Fitting a minibinder to a helical patch on a prophage protein

A phenylalanine stands out from a helix of the target, a prophage protein, with a cysteine, an alanine and two histidines nearby. A 68-residue minibinder lays its second and third helices across this patch. The structures described here are computed, as is every verdict on whether an edit strengthens binding, weakens it or leaves it alone; none is measured.

Target sequence: MGLDIYIETQPKNDLNNEASRKRVAYFRKFNALVGWMERNVGEVENCELLELTMNDICFLKAHLMHINESNCEEYLPTREGFFFGSQEYDEGYWHDVGELKELVEDLIKNHDFHNNRLTFCAWW

Starting binder: EEPLPAFLRRAARRFQSPPTRPPRDVYFAYFYIIATTIEQNPDKFTESDREQFLDRMERFVERAARKA

Structure prediction before any mutation:
Amino acid sequence: MGLDIYIETQPKNDLNNEASRKRVAYFRKFNALVGWMERNVGEVENCELLELTMNDICFLKAHLMHINESNCEEYLPTREGFFFGSQEYDEGYWHDVGELKELVEDLIKNHDFHNNRLTFCAWW
Amino acid sequence: EEPLPAFLRRAARRFQSPPTRPPRDVYFAYFYIIATTIEQNPDKFTESDREQFLDRMERFVERAARKA
């Protein structure tokens, strides 16, 4: 039981074909990302998709590149929730930040946002 | 050596006097990161995307200024 986050991509002209859907990232209990989505993209509902645009990803990149141990509570705070995981800015938090940094760099360089939908989905 | 990114120049003209503390630090870092990303990937950003970024950063700076 707990927060699972899926980042997926799918060609916009093939959204009804499940075989074209690909997972590009997975996070377990990275609750700060849920908070970021709520503040910057839209309402996060259990198992509901939110689209992520190039604009969103670049804005997220700026947050990730800006934060450090001294300012992360202000710019990428943890988000409370039942079974959402630790509220500490611990090794798990920074591991997830690092993984997300790699993802956003890859997406900006390699993902075709014009022809493919990128989505966030949280399950808890 | 390299010219200041075109997007950053446009942002500077649009935001005449950025806040000083701590929104100034965030303003400089965020705009610079975003501007260099856009200039390094020009084919991936439409003019509409660039305008949406300016609007988004304006809201972000305003929110940060209220907290300061």

The phenylalanine, target F59, initially meets binder Y30, R56 and F60. Each step edits the running best, which at first is the starting binder. Edited positions always belong to the binder.

The first step combines D to Q at position 25, Y to A at position 30 and R to Q at position 56. D25 grazes target H66. Y30 lies against target F59, A62, H63 and H66, hydrogen-bonding to H63. R56 touches target F59, forms a salt bridge with D56 and hydrogen-bonds to N55 and the N40 backbone. Predicted affinity is lower, and the edits are dropped. No reliable pose emerges. Trimming two interface side chains together may cost too much, but no single edit can be blamed.

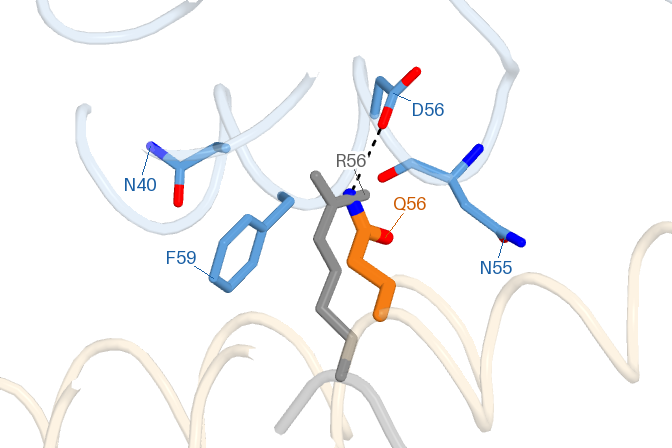
R to Q at position 56, with the old side chain gray, the new one orange and target N40, N55, D56 and F59 blue. Only one of the repeated predictions is pictured each time, with dashes for its possible hydrogen bonds; the description keeps to bonds found in a majority of the models.

Next comes T to E at position 36, where the threonine has no lasting contact with the target. Predicted affinity is about the same. The glutamate finds no partner either, which probably explains the indifference. Like every neutral step here, this one leaves the running best in place.

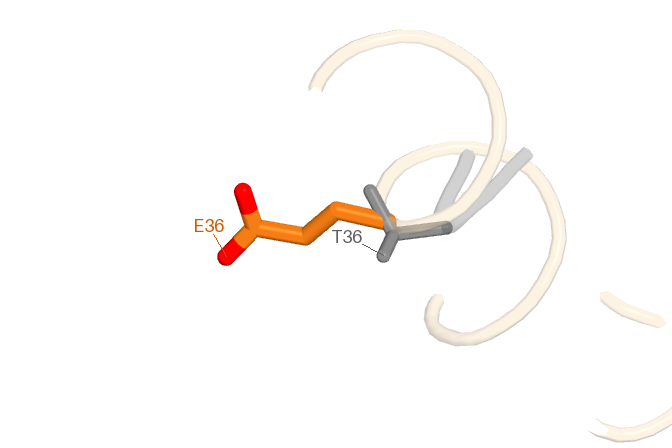
T to E at position 36, with no target residue near enough to draw.

T to V at position 37 replaces a residue that hydrogen-bonds to target K61 and touches I108. Predicted binding holds steady. Valine, similar in shape, rests against both residues, suggesting that the hydroxyl is dispensable.

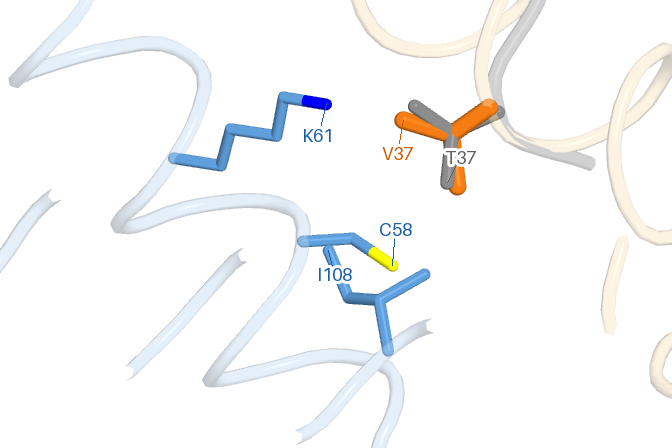
T to V at position 37, beside target C58, K61 and I108.

V to A at position 26 shortens a loop residue lying against target H66 and Y75. There is no clear predicted gain or loss. Alanine reaches both, so the extra methyl groups apparently add little.

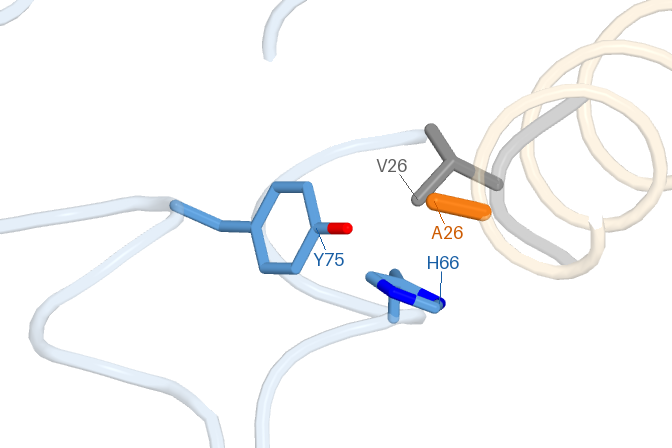
V to A at position 26, beside target H66 and Y75.

A to E at position 29 lengthens a side chain that only brushes target H66. The complex is predicted to be about as stable. Glutamate reaches target A62, M65 and H66, but the binder shifts and loses contacts elsewhere, including that of its Y30 with target A62. Gains and losses may cancel.

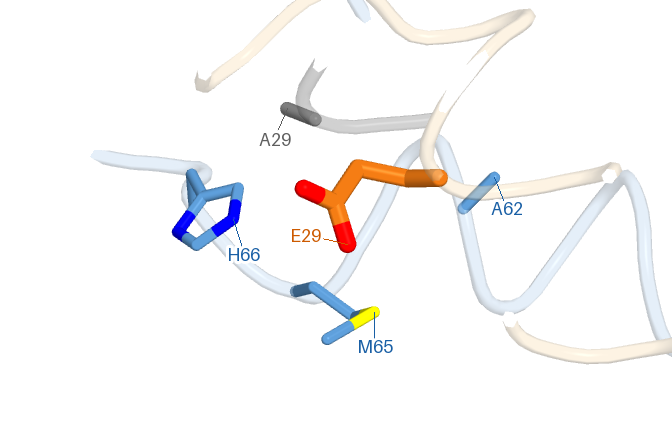
A to E at position 29, beside target A62, M65 and H66.

Y to K at position 30 removes the ring spanning target F59, A62, H63 and H66. Predicted affinity hardly moves. Lysine lies along target A62, H63 and Y75 without the hydrogen bond to H63, so its hydrocarbon stem seems an adequate substitute.

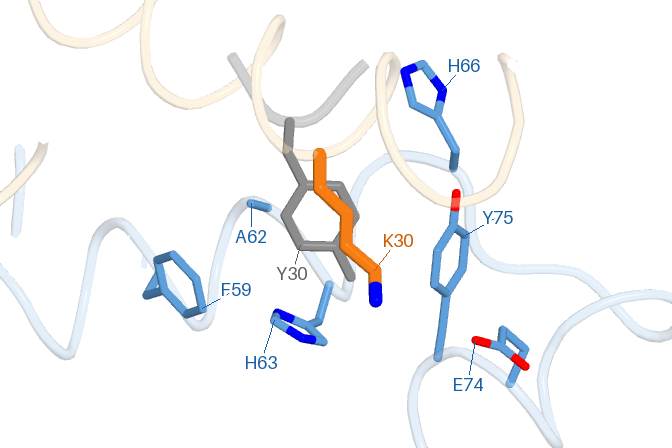
Y to K at position 30, among target F59, A62, H63, H66 and Y75.

F to M at position 53 alters a third-helix residue resting on target N55 and C58. The design is predicted to bind more tightly and becomes the running best. Methionine keeps both contacts, while binder I34 now reaches target F59 and binder T37 reaches target C58. A slimmer, flexible side chain may let the neighboring helix settle closer.

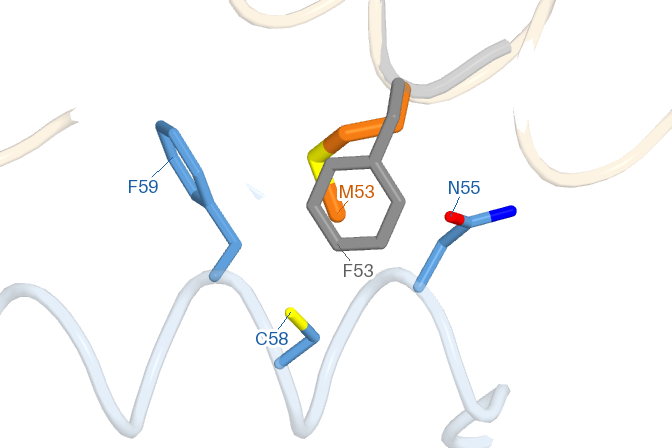
F to M at position 53, beside target N55, C58 and F59.

D to T at position 49 changes a residue whose backbone hydrogen-bonds to target N55. The result is a predicted loss, and aspartate stays. With threonine the bond disappears and the pose shifts, parting binder Y30 from target A62 and H63. Branching close to the backbone may disturb this end of the third helix.

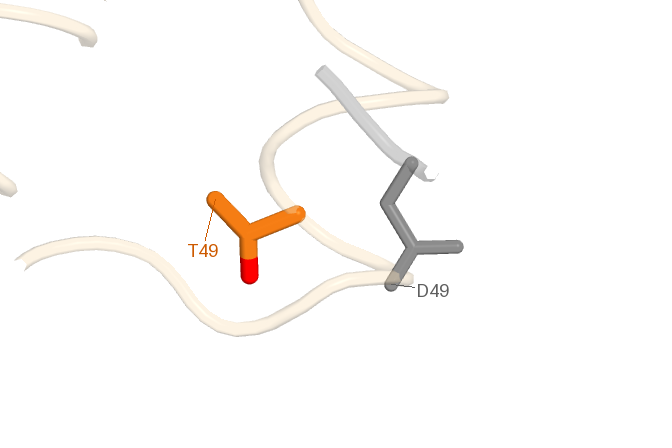
D to T at position 49, with the old binder overlaid on the new pose and no target residue near enough to draw.

Y to L at position 30 replaces a tyrosine that, in the running best, touches target A62, H63 and H66 and hydrogen-bonds to H63. Predicted affinity is higher, and L30 joins M53 in the running best. Leucine keeps the same neighbors without the hydrogen bond. Since lysine merely matched tyrosine, a compact nonpolar group seems to suit the surface around the small A62 better than either.

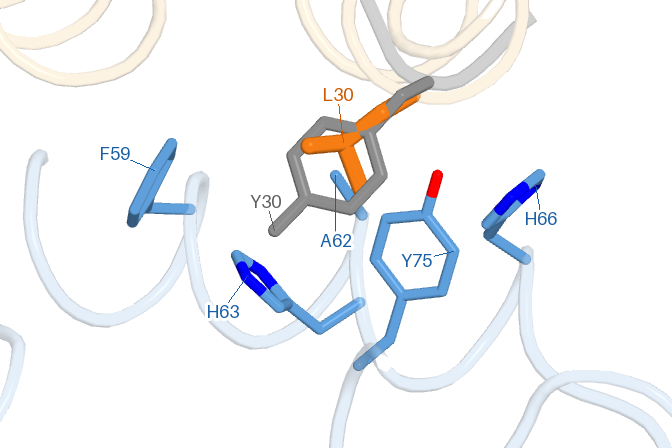
Y to L at position 30, among target F59, A62, H63, H66 and Y75.

A to V at position 29 enlarges the alanine skimming target H66. Predicted binding is essentially unchanged. Valine meets H66 more fully, but this peripheral contact appears to be worth little.

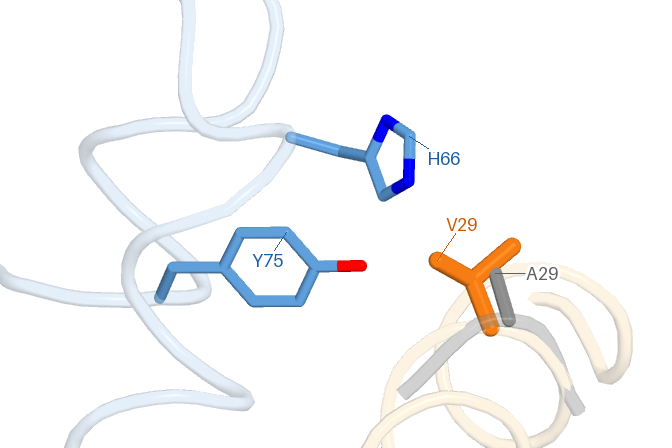
A to V at position 29, beside target H66 and Y75.

Y to N at position 27 swaps a loop residue in glancing contact with target Y75. The edit is predicted to be neutral. Asparagine's contact is just as faint, so the ring probably contributed little.

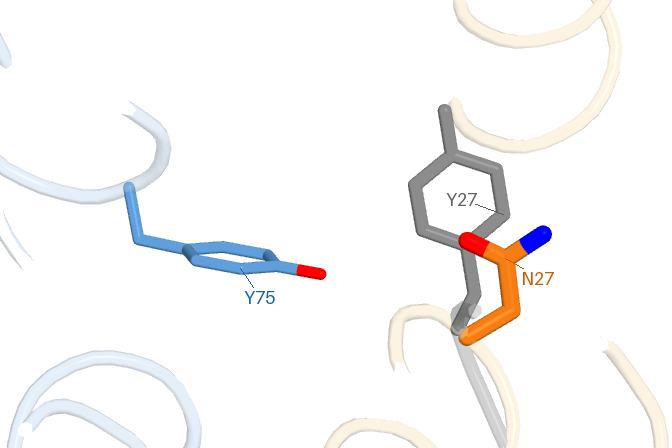
Y to N at position 27, near target Y75.

T to Q at position 37 extends a residue that now sits against target C58 and I108 and hydrogen-bonds to K61. A large predicted loss follows, and the edit is discarded. Glutamine bonds to the C58 backbone but leaves K61 and I108, and binder K44 loses its bond to the target K109 backbone. Given that valine was tolerated, glutamine is probably too long for this space.

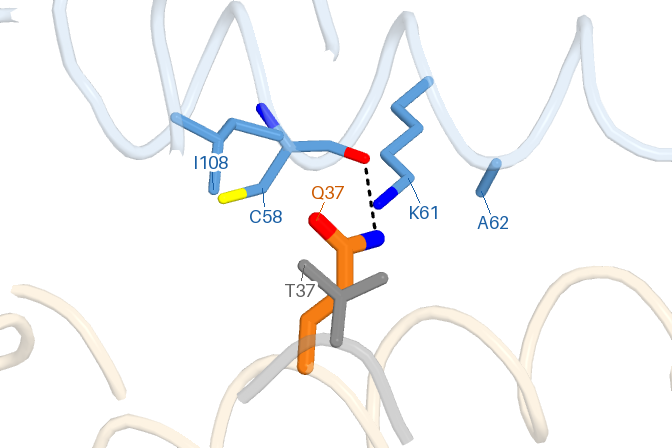
T to Q at position 37, among target C58, K61, A62 and I108.

R to S at position 56 cuts back the arginine that pairs with target D56, touches F59 and bonds to the N40 and N55 backbones. Predicted affinity stays level. Serine keeps only a slight touch on F59. The lost polar bonds may have done little more than repay the cost of displacing water.

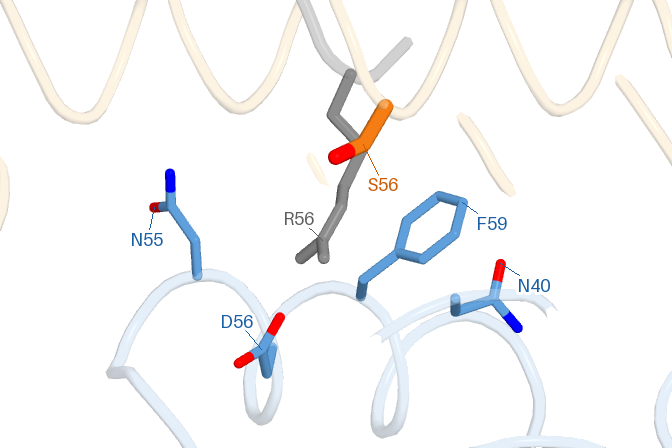
R to S at position 56, beside target N40, N55, D56 and F59.

I to W at position 33 adds bulk where isoleucine covers target A62, M65 and H66. The design is predicted to bind about as tightly. Tryptophan covers the same residues, suggesting room for a larger group but no reward for it.

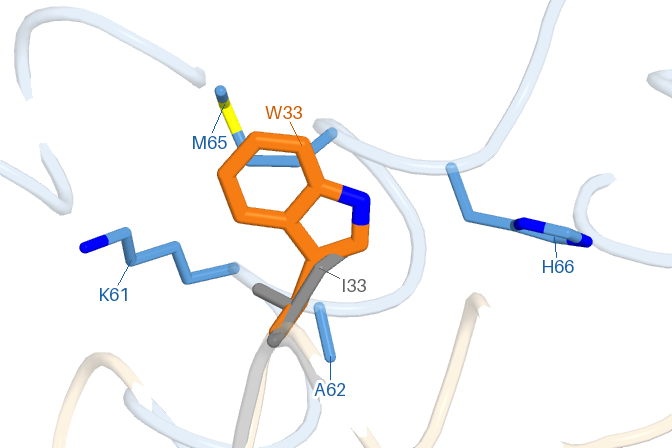
I to W at position 33, beside target K61, A62, M65 and H66.

The next step joins I to E at position 34, T to S at position 37 and D to E at position 49. I34 touches target F59 and A62, T37 meets target C58, K61 and I108, and the D49 backbone bonds to target N55. Predicted affinity is far lower, and the running best stands. No trustworthy pose is found. A charge pressed against nonpolar F59 and A62 is a plausible cause, though the edits are not separated.

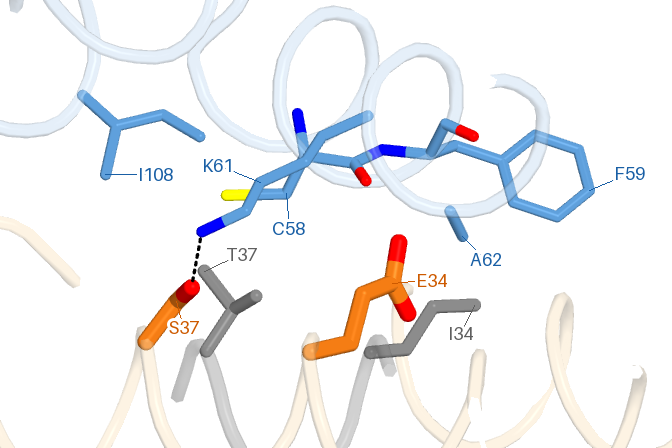
I to E at position 34 and T to S at position 37, with target C58, F59, K61, A62 and I108.

Y to F at position 27 removes the hydroxyl from the ring grazing target Y75. Predicted stability is much the same. Phenylalanine makes no persistent contact, again suggesting a marginal position.

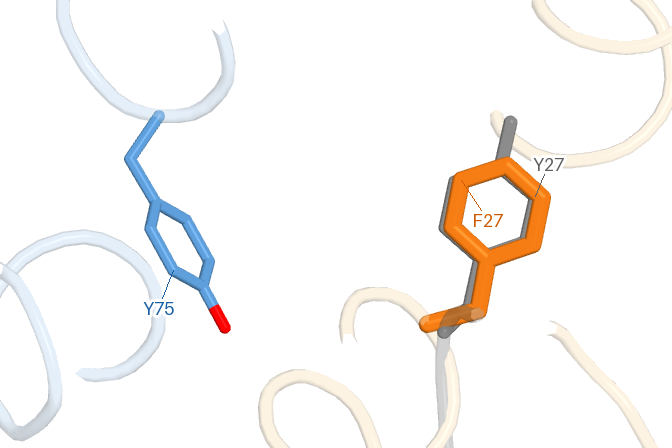
Y to F at position 27, near target Y75.

Another step combines A to P at position 29, T to V at position 37 and R to K at position 56. A29 brushes target H66, T37 meets target C58, K61 and I108, and R56 engages target N40, N55, D56 and F59. Together the edits are predicted to stabilize the complex, and all enter the running best. Proline rests on H66, valine keeps threonine's neighbors, and lysine retains the salt bridge, the F59 contact and the N40 bond. Binder I34 also gains target C58, and binder R63 bonds to the target R39 backbone. A closer overall fit may be responsible, but no one edit can take the credit.

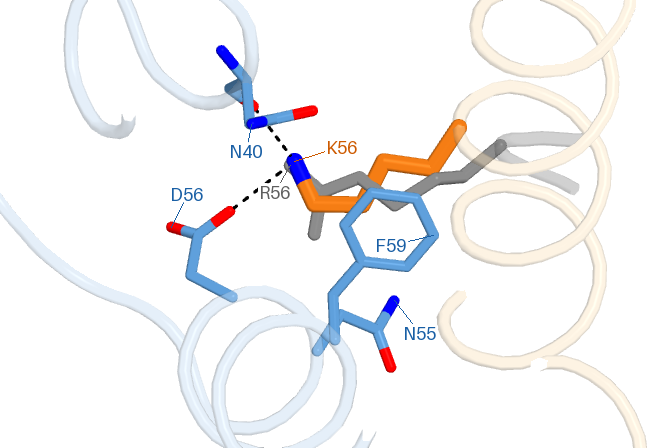
R to K at position 56, beside target N40, N55, D56 and F59.

T to E at position 36 then comes with N to I at position 41 and E to D at position 58. Of the old residues, only N41 reaches the target, faintly, at I108. The design is predicted to bind far more weakly and is set aside. E36 grazes target M65 and I41 grazes target C58 and I108, while binder P29 and L30 lose target H66. Glutamate at 36 was neutral earlier, which casts suspicion on the other edits or the combination, but the contacts do not explain so large a loss.

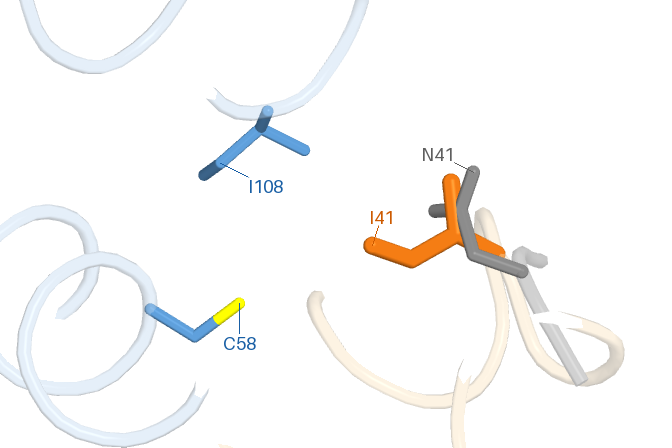
N to I at position 41, near target C58 and I108.

I to P at position 33 is tried with I to V at position 34 and K to Q at position 44. I33 covers target A62, M65 and H66, and I34 covers target C58, F59 and A62. K44 touches target M54 and bonds to the I108 and K109 backbones. Predicted affinity is lower, and the edits are not kept. Proline loses H66, valine retains only F59, and glutamine makes neither backbone bond. Thinner packing, lost bonds and a proline within the helix could each contribute.

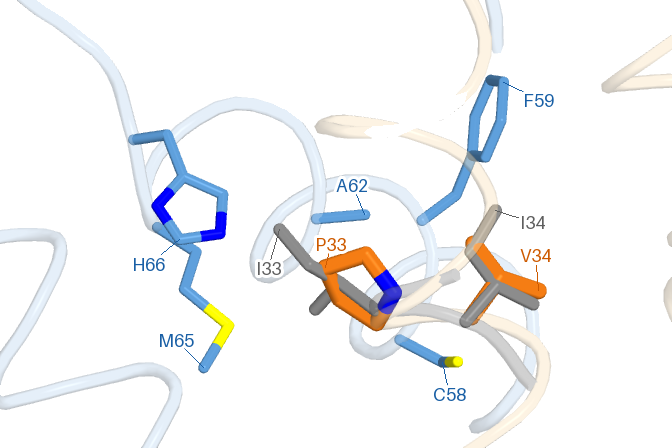
I to P at position 33 and I to V at position 34, with target C58, F59, A62, M65 and H66.

The best design overall carries P29, L30, V37, M53 and K56. It is predicted to bind far more tightly than the starting binder, with a confidently modelled interface.

Final binder: EEPLPAFLRRAARRFQSPPTRPPRDVYFPLFYIIATVIEQNPDKFTESDREQMLDKMERFVERAARKA

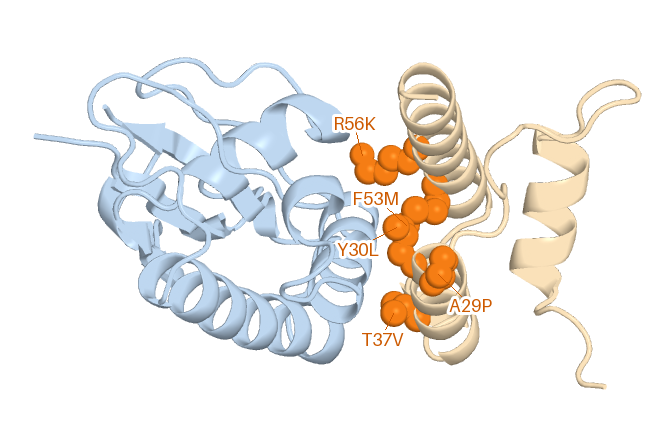
The final complex, with the target pale blue, the binder pale orange and side chains that differ from the start as orange spheres.

The predictions favor a nonpolar binder face along the target helix from C58 to H66: compact leucine at 30, isoleucines at 33 and 34, a short branched residue at 37 and flexible methionine at 53, flanked by binder F45 and F60. Around it, they favor keeping binder K44 against the backbone of target I108 and K109, and binder D49 beside target N55. A positive side chain at binder position 56 pairs with target D56, although serine is tolerated, and binder positions 26, 27, 29 and 36 accept the single edits tried. The predictions argue against a long side chain at 37 and threonine at 49. Less certainly, because the evidence comes from combined edits, they also discourage charge at 34, proline at 33 and stripping positions 30 and 56 together.